# Tuning a minibinder against a carboxypeptidase regulatory-like domain

The target is a carboxypeptidase regulatory-like domain-containing protein from the unclassified Microgenomates group.

Target sequence: MVLTSDNRIVENAILEIRELSSGHPVRAMRTNKIGQFSITTPLKNSAYEIITEKEPLDFEPIRFTALGDIIPPIEIHANPLLN

Starting minibinder: SREELVDTLERRAAEALRDVIPPSEYERLKRFIDRDFEPIEPPPARNWIVHGILLFKDGSSRPVEYVITV

Predicted complex (target, then binder):
Amino acid sequence: MVLTSDNRIVENAILEIRELSSGHPVRAMRTNKIGQFSITTPLKNSAYEIITEKEPLDFEPIRFTALGDIIPPIEIHANPLLN
Amino acid sequence: SREELVDTLERRAAEALRDVIPPSEYERLKRFIDRDFEPIEPPPARNWIVHGILLFKDGSSRPVEYVITV
């Protein structure tokens, strides 16, 4: 799920998942009307990075390891706005 | 841009969908619930697998997988 820093839903955010060892993308998708995204088939056992884009919001890359079939729900928060 | 790529993948997936489902589903189909896209070759990839879940007007759903070219 993709959220603002104050926990508001981010629809139509673009996600790219890259395998860290190759640097190559393995999945691309967009968030739905409730800010959710799905990885509908399992990723091979490896380390990955999720890059999230939705202007004007800013997101840090998220890293995770796939060790089997199930990827836990991932919440991605935009960085806070600076005062 | 990543957004342009996903826009293209989504457009191509929609264009190809009727070619991969039986005609009996054409009038029942409502929309994708979920989709993601998997490249099947190293960058720059032209060929992608669409992984999707189709929603039908009666509330039923089923998975679909097919290849598109961009």
């Amino acid at each position: 799920m993709v959220l603002t820093s104050d926990n508001r839903i981010v629809e139509n955010a673009i996600l790219e998942i890259r395998e860290l060892s190759s640097g190559h993308p393995v999945r691309a998708m967009r968030t739905n009307k409730i800010g959710q995204f799905s990885i509908t088939t399992p990723l091979k056992n490896s380390a990955y990075e999720i890059i999230t884009e939705k202007e004007p919001l800013d997101f840090e890359p998220i890293r995770f390891t796939a060790l089997g079939d199930i990827i836990p729900p991932i919440e991605i928060h935009a960085n806070p706005l600076l005062n | 841009s990543r957004e342009e790529l996903v826009d293209t993948l989504e457009r191509r997936a929609a264009e190809a969908l009727r070619d991969v489902i039986p005609p009996s589903e054409y009038e029942r189909l409502k929309r994708f619930i979920d989709r993601d896209f998997e490249p099947i070759e190293p960058p720059p990839a032209r060929n992608w697998i669409v992984h999707g879940i189709l929603l039908f007007k009666d509330g039923s759903s089923r998975p679909v997988e097919y290849v598109i070219t961009v």

All structures here are models, and the binding effects estimated from them have not been tested in the lab.

## 1. F37→T + H51→M

This candidate is computed to be strongly unfavorable, and the model cannot place it reliably. In the starting binder, F37 on the first strand makes a backbone hydrogen bond with target A28, while H51 on the second strand rests against target T41. Threonine could make the same backbone bond, so lost aromatic bulk may matter, but either substitution could be responsible.

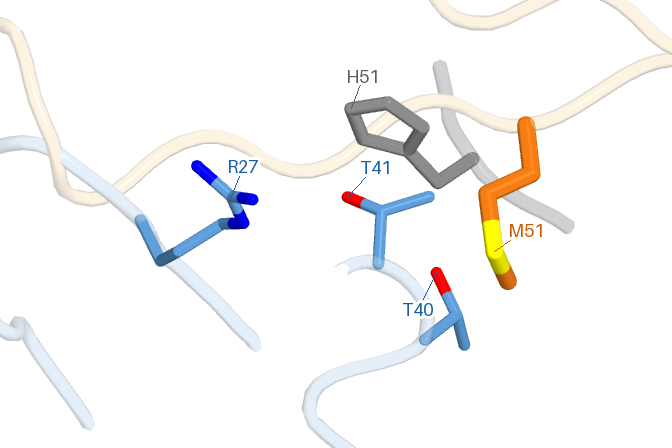
H51→M overlaid on the earlier pose near target R27, T40 and T41, with the old side chain gray, the new one orange and target residues blue. The close-ups each come from a single predicted structure, whose polar contacts are dashed; some don't hold up in repeat predictions, and the text doesn't count them.

## 2. E3→R + D7→G

Predicted affinity falls sharply, leaving the binding position uncertain. Both sites are on the binder's first helix, where E3 lies against target I14 and D7 forms a salt bridge with target R30. Glycine removes that charge pair and tends to destabilize helices, making it a plausible culprit.

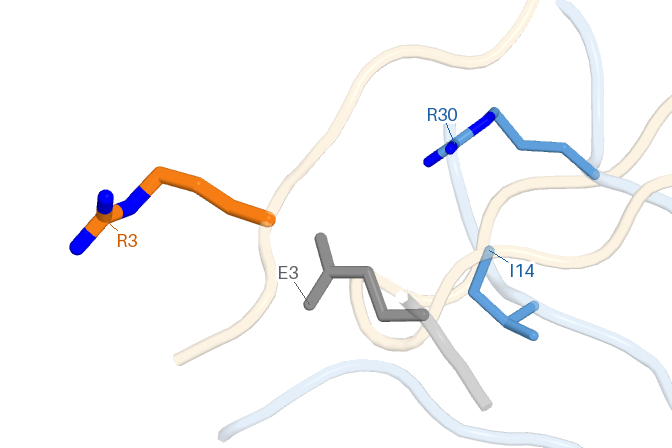
E3→R overlaid on the earlier pose, beside target I14 and R30.

## 3. E3→N + E65→L

The calculation heavily disfavors this pair and finds no dependable arrangement. Asparagine offers target I14 a shorter side chain and suits a helix less well than glutamate. E65, on the binder's third strand, only grazes target T41, so the old contacts hardly explain so large a loss.

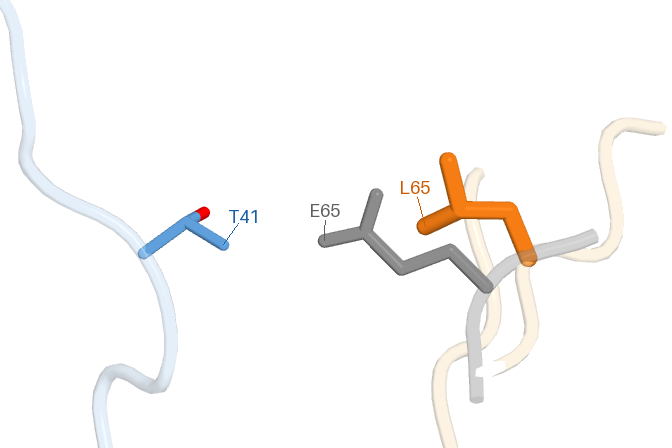
E65→L overlaid on the earlier pose, near target T41.

## 4. D34→E + H51→R

This candidate is superior by the score, and both substitutions carry forward. Binder H51 touched only target T41, whereas the longer arginine spans T40 and T41, despite coming near the like-charged target R27. E34 gives up the aspartate's hydrogen bond and contact with target S38, which binder R35 now leans against. Broader coverage of the threonines may outweigh these costs.

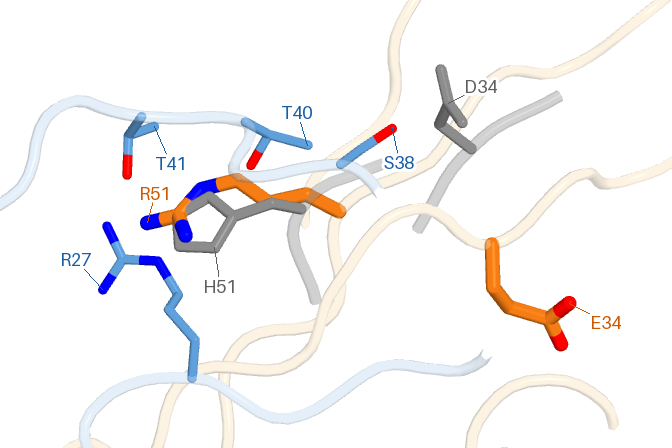
H51→R and D34→E with target R27, S38, T40 and T41.

## 5. E10→K + P42→S

Predicted affinity falls steeply from the best design so far, and no trustworthy complex emerges. Lysine replaces the binder helix's salt bridge from E10 to target R30 with a likely repulsion. P42 only brushes target H24, though serine could also loosen that binder loop.

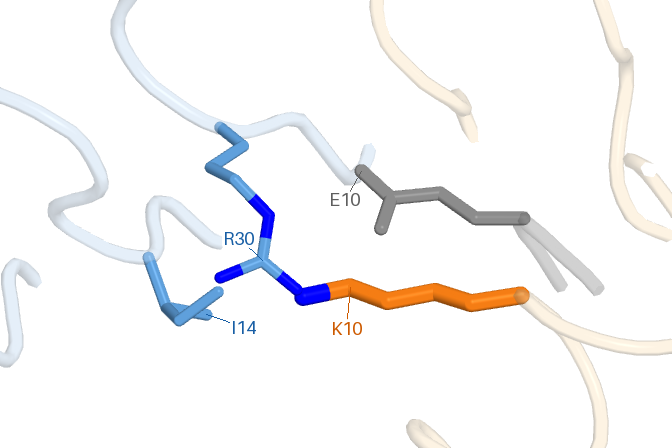
E10→K overlaid on the earlier pose, with target I14 and R30.

## 6. E3→D + D36→E

The pair is computed to be unfavorable. The shorter binder D3 makes only glancing contact with target I14. On the first strand, binder D36 forms a salt bridge with target R27, hydrogen bonds to the side chain and backbone of T40, and touches M29. Glutamate keeps the polar bonds but trades M29 for I39. Binder R35 also loses target S38 and R51 loses T40, suggesting that the extra length disturbs its neighbors.

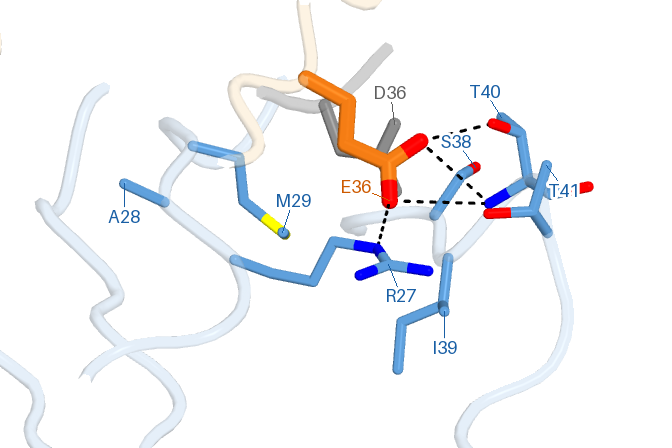
D36→E among target R27, M29, I39 and T40.

## 7. E3→R + R35→L

Predicted affinity rises, making this the best design so far. Binder R3 lies against target I14 as glutamate did, and L35 keeps the old arginine's contacts with target S38 and T40. Binder R51 gains a hydrogen bond to target T41. Leucine may help by covering the same patch with a less flexible, uncharged side chain, though credit cannot be divided. Since R3 is tolerated here, D7→G becomes the stronger suspect in candidate 2.

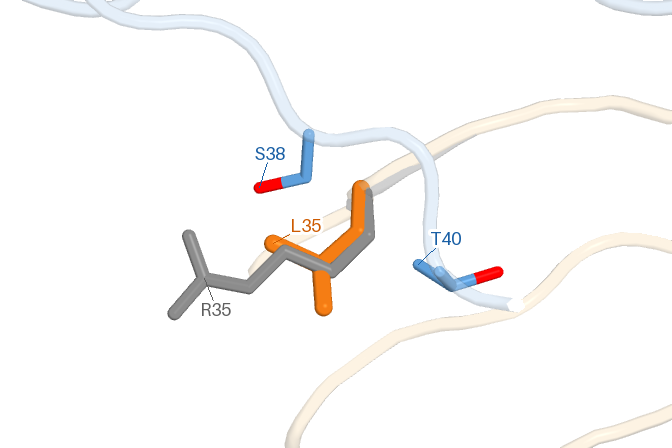
R35→L beside target S38 and T40.

## 8. R3→E + D36→E

This combination is inferior by the score. Binder position 3 still touches target I14 after reverting to glutamate. E36 again keeps its bonds to target R27 and T40, but loses M29, and binder L35 comes away from S38 and T40. A new hydrogen bond from binder E34 to target N32 evidently does not compensate.

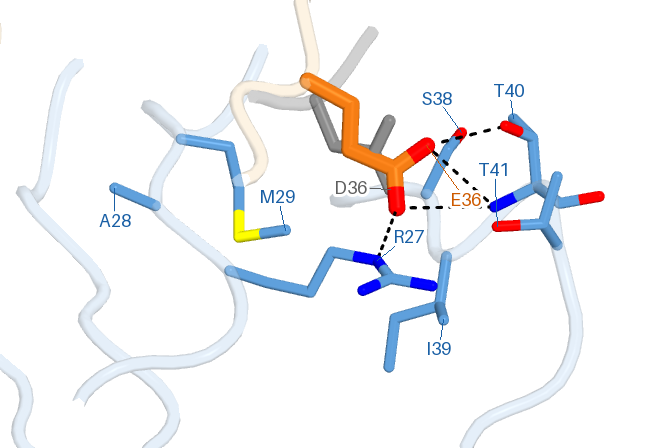
D36→E with target R27, M29, S38 and T40.

## 9. D7→E + D36→E

Lengthening both aspartates is disfavored by the calculation. Binder E7 loses the salt bridge to target R30, and R3 slips off I14. E36 retains the aspartate's partners this time, yet binder L35 again leaves target S38 and T40. The right charge seems insufficient without the right reach.

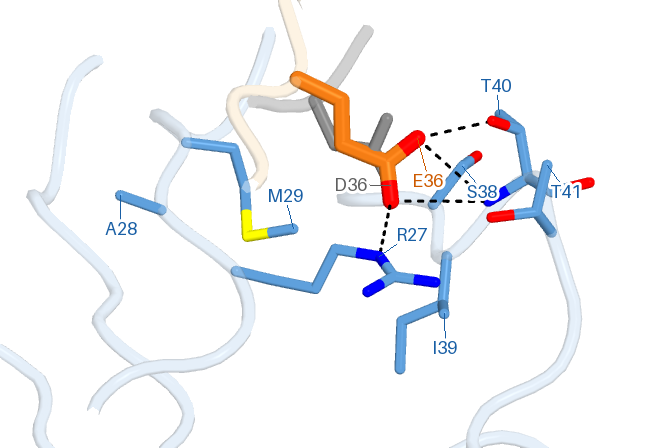
D36→E surrounded by target R27, M29, I39 and T40.

## 10. E34→V + Y66→F

The calculation favors this candidate, and both substitutions are kept. Neither binder position holds a lasting target contact before or after. Valine suits a strand and phenylalanine is more hydrophobic than tyrosine, so the benefit may come through the binder's own fold. Elsewhere, binder R3 gains a hydrogen bond to the backbone of target N12, while also approaching the positive R30.

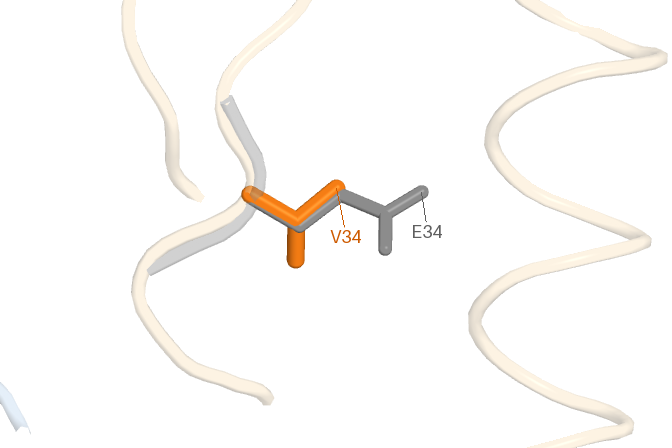
E34→V, with no target residue close enough to draw.

## 11. R31→E + T69→E

Predicted affinity is essentially unchanged, so the best design so far stays. These sites on the binder's first and third strands do not engage the target, and the added negative charge finds no partner.

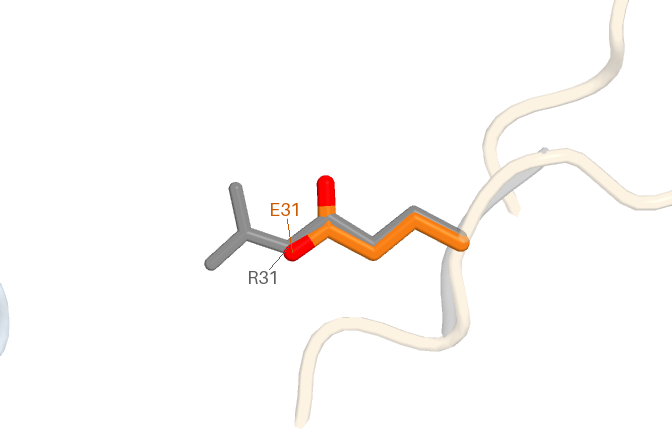
R31→E, with no target residue near enough to show.

## 12. L35→F + P43→Y

These substitutions are computed to be highly unfavorable. Binder F35 still meets target S38 and T40. In the binder loop, P43 sat against target H24 and P25, while tyrosine retains only P25. Losing proline's rigidity or crowding position 35 could contribute, but the modest contact change does not account for the size of the drop.

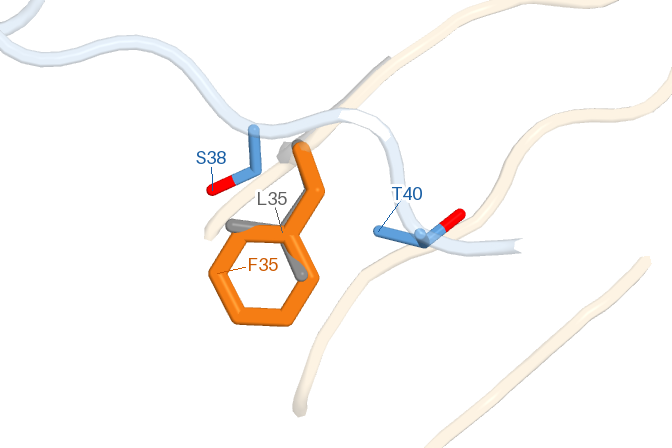
L35→F against target S38 and T40.

## 13. L55→K + T69→E

The candidate is about level by the score and is not kept. Neither binder strand position has a steady target contact with its old or new residue, which probably explains why both accept a charge.

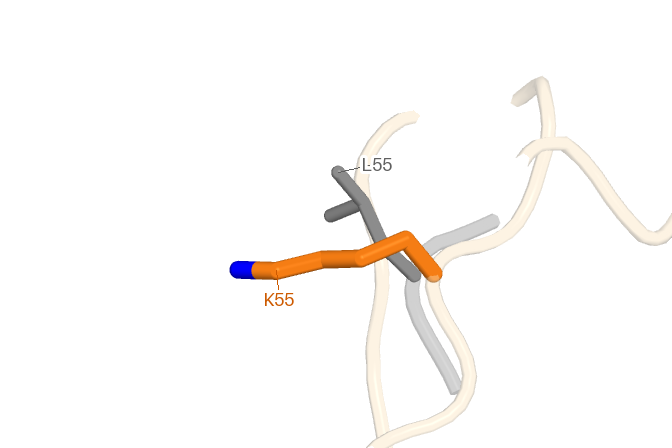
L55→K, with no target residue within drawing range.

## 14. A45→L + I68→V

The calculation is roughly indifferent, and neither substitution is adopted. Binder L45 reaches from the loop to target P25, which alanine did not, while position 68 stays out of contact. Binder W48 gains target P25 and A28, and E41 hydrogen bonds to H24, but P43 loses P25. More contacts need not mean tighter predicted binding.

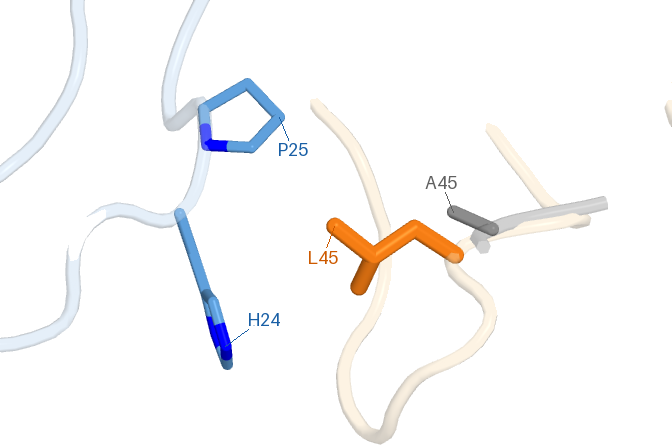
A45→L near target H24 and P25.

## 15. E10→D + D36→E

Predicted affinity falls. Binder D10 preserves the salt bridge to target R30 but lacks glutamate's additional close packing, and V6 loses R30 too. E36 keeps its polar bonds, while binder L35 loses target S38 and R51 loses T40. D36→E is never tested alone, but every candidate carrying it fares worse and sheds neighboring contacts.

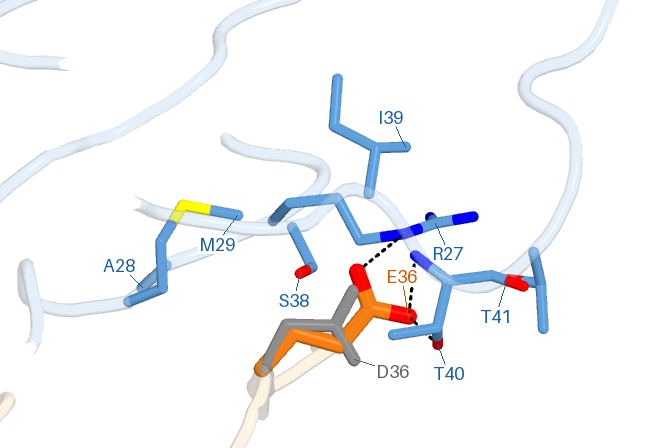
D36→E alongside target R27, M29, S38 and T40.

## 16. P39→V + P42→Y

This pair is disfavored by the calculation. Unlike proline, binder V39 has a backbone NH, and it gains a backbone hydrogen bond with target V26, though it loses P25. Binder Y42 now covers target H24 and P25, while P43 loses both. The original prolines may hold this stretch in a better-fitting shape.

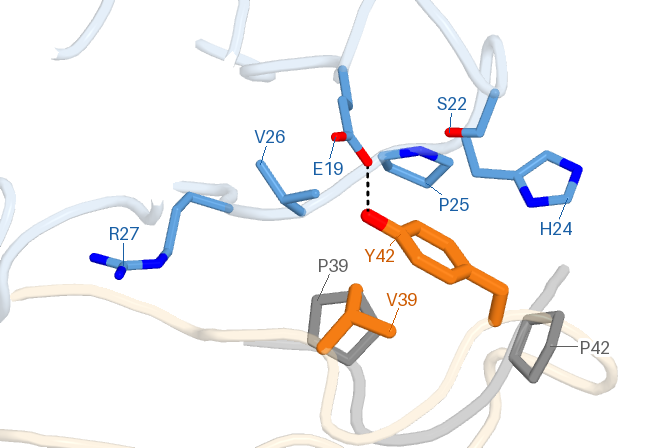
P39→V and P42→Y beside target H24, P25 and V26.

## 17. D36→R + F37→A

The candidate is far inferior by the score, with no reliable docking geometry. Arginine at binder position 36 would face target R27 with a like charge and disrupt the aspartate's bonds to T40. Alanine also strips the ring from F37, where the binder backbone pairs with target A28. Either could be damaging.

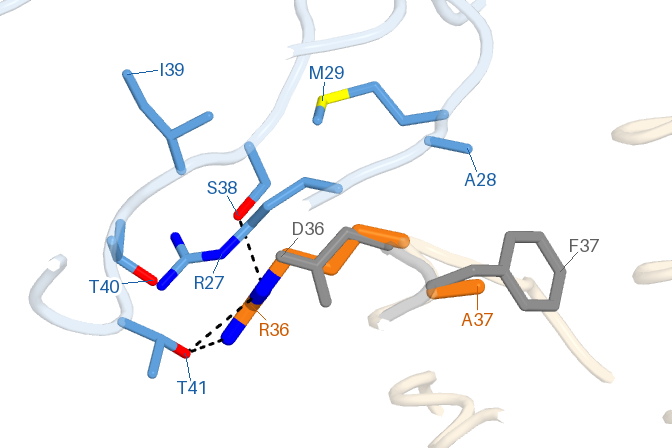
D36→R and F37→A with target R27, A28, M29 and T40.

## 18. R46→G + W48→Y

The change is computed to be unfavorable. Binder R46 has no steady target contact, and tyrosine loses only W48's faint touch on target A28. The contacts explain little, although a floppier loop or smaller ring might weaken the binder's own structure.

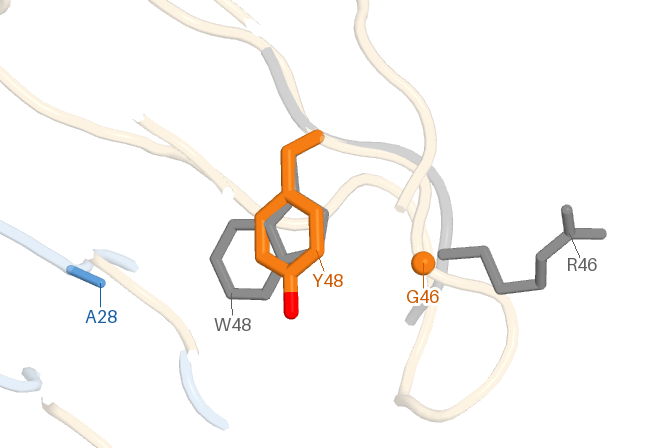
W48→Y and R46→G near target A28.

## What this target wants

The best design overall is candidate 10, carrying E3→R + D34→V + R35→L + H51→R + Y66→F relative to the start. It is far superior by the score, and its interface is modeled with confidence.

Final sequence: SRRELVDTLERRAAEALRDVIPPSEYERLKRFIVLDFEPIEPPPARNWIVRGILLFKDGSSRPVEFVITV

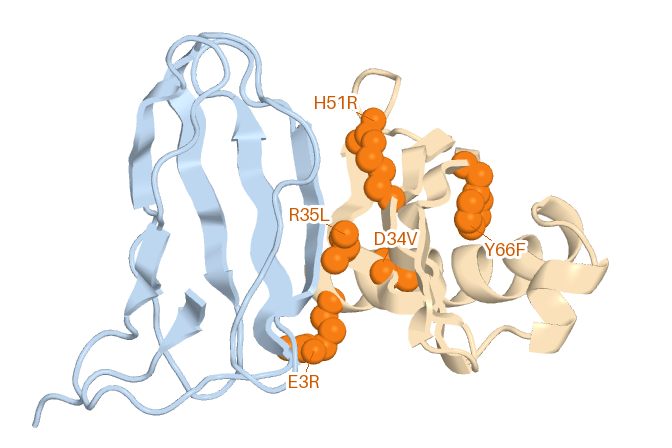
The final complex, with the target pale blue, the binder pale orange and side chains that differ from the start as orange spheres.

On the binder helix, the predictions favor acidic D7 and E10 facing target R30, with V6 and a long side chain such as R3 against target I14. Binder R2, never varied, forms salt bridges with target E16 and E53.

Along the first strand, they favor a short acid at binder position 36 to join target R27 and T40, with leucine at 35 over S38 and T40. Binder F37 pairs with the backbone of target A28, and E38 adds a salt bridge to R27. Binder P39 and P43 fit the target's H24 to V26 stretch, and the long, polar R51 reaches T40 and T41. V34 and F66 may help indirectly.

Because substitutions came in pairs, these individual preferences are inferences. The predictions argue against reversing the charge at binder positions 10 or 36, changing the length of the acids at 7, 10 or 36, putting glycine at 7, shrinking F37 or W48, and replacing the interface prolines.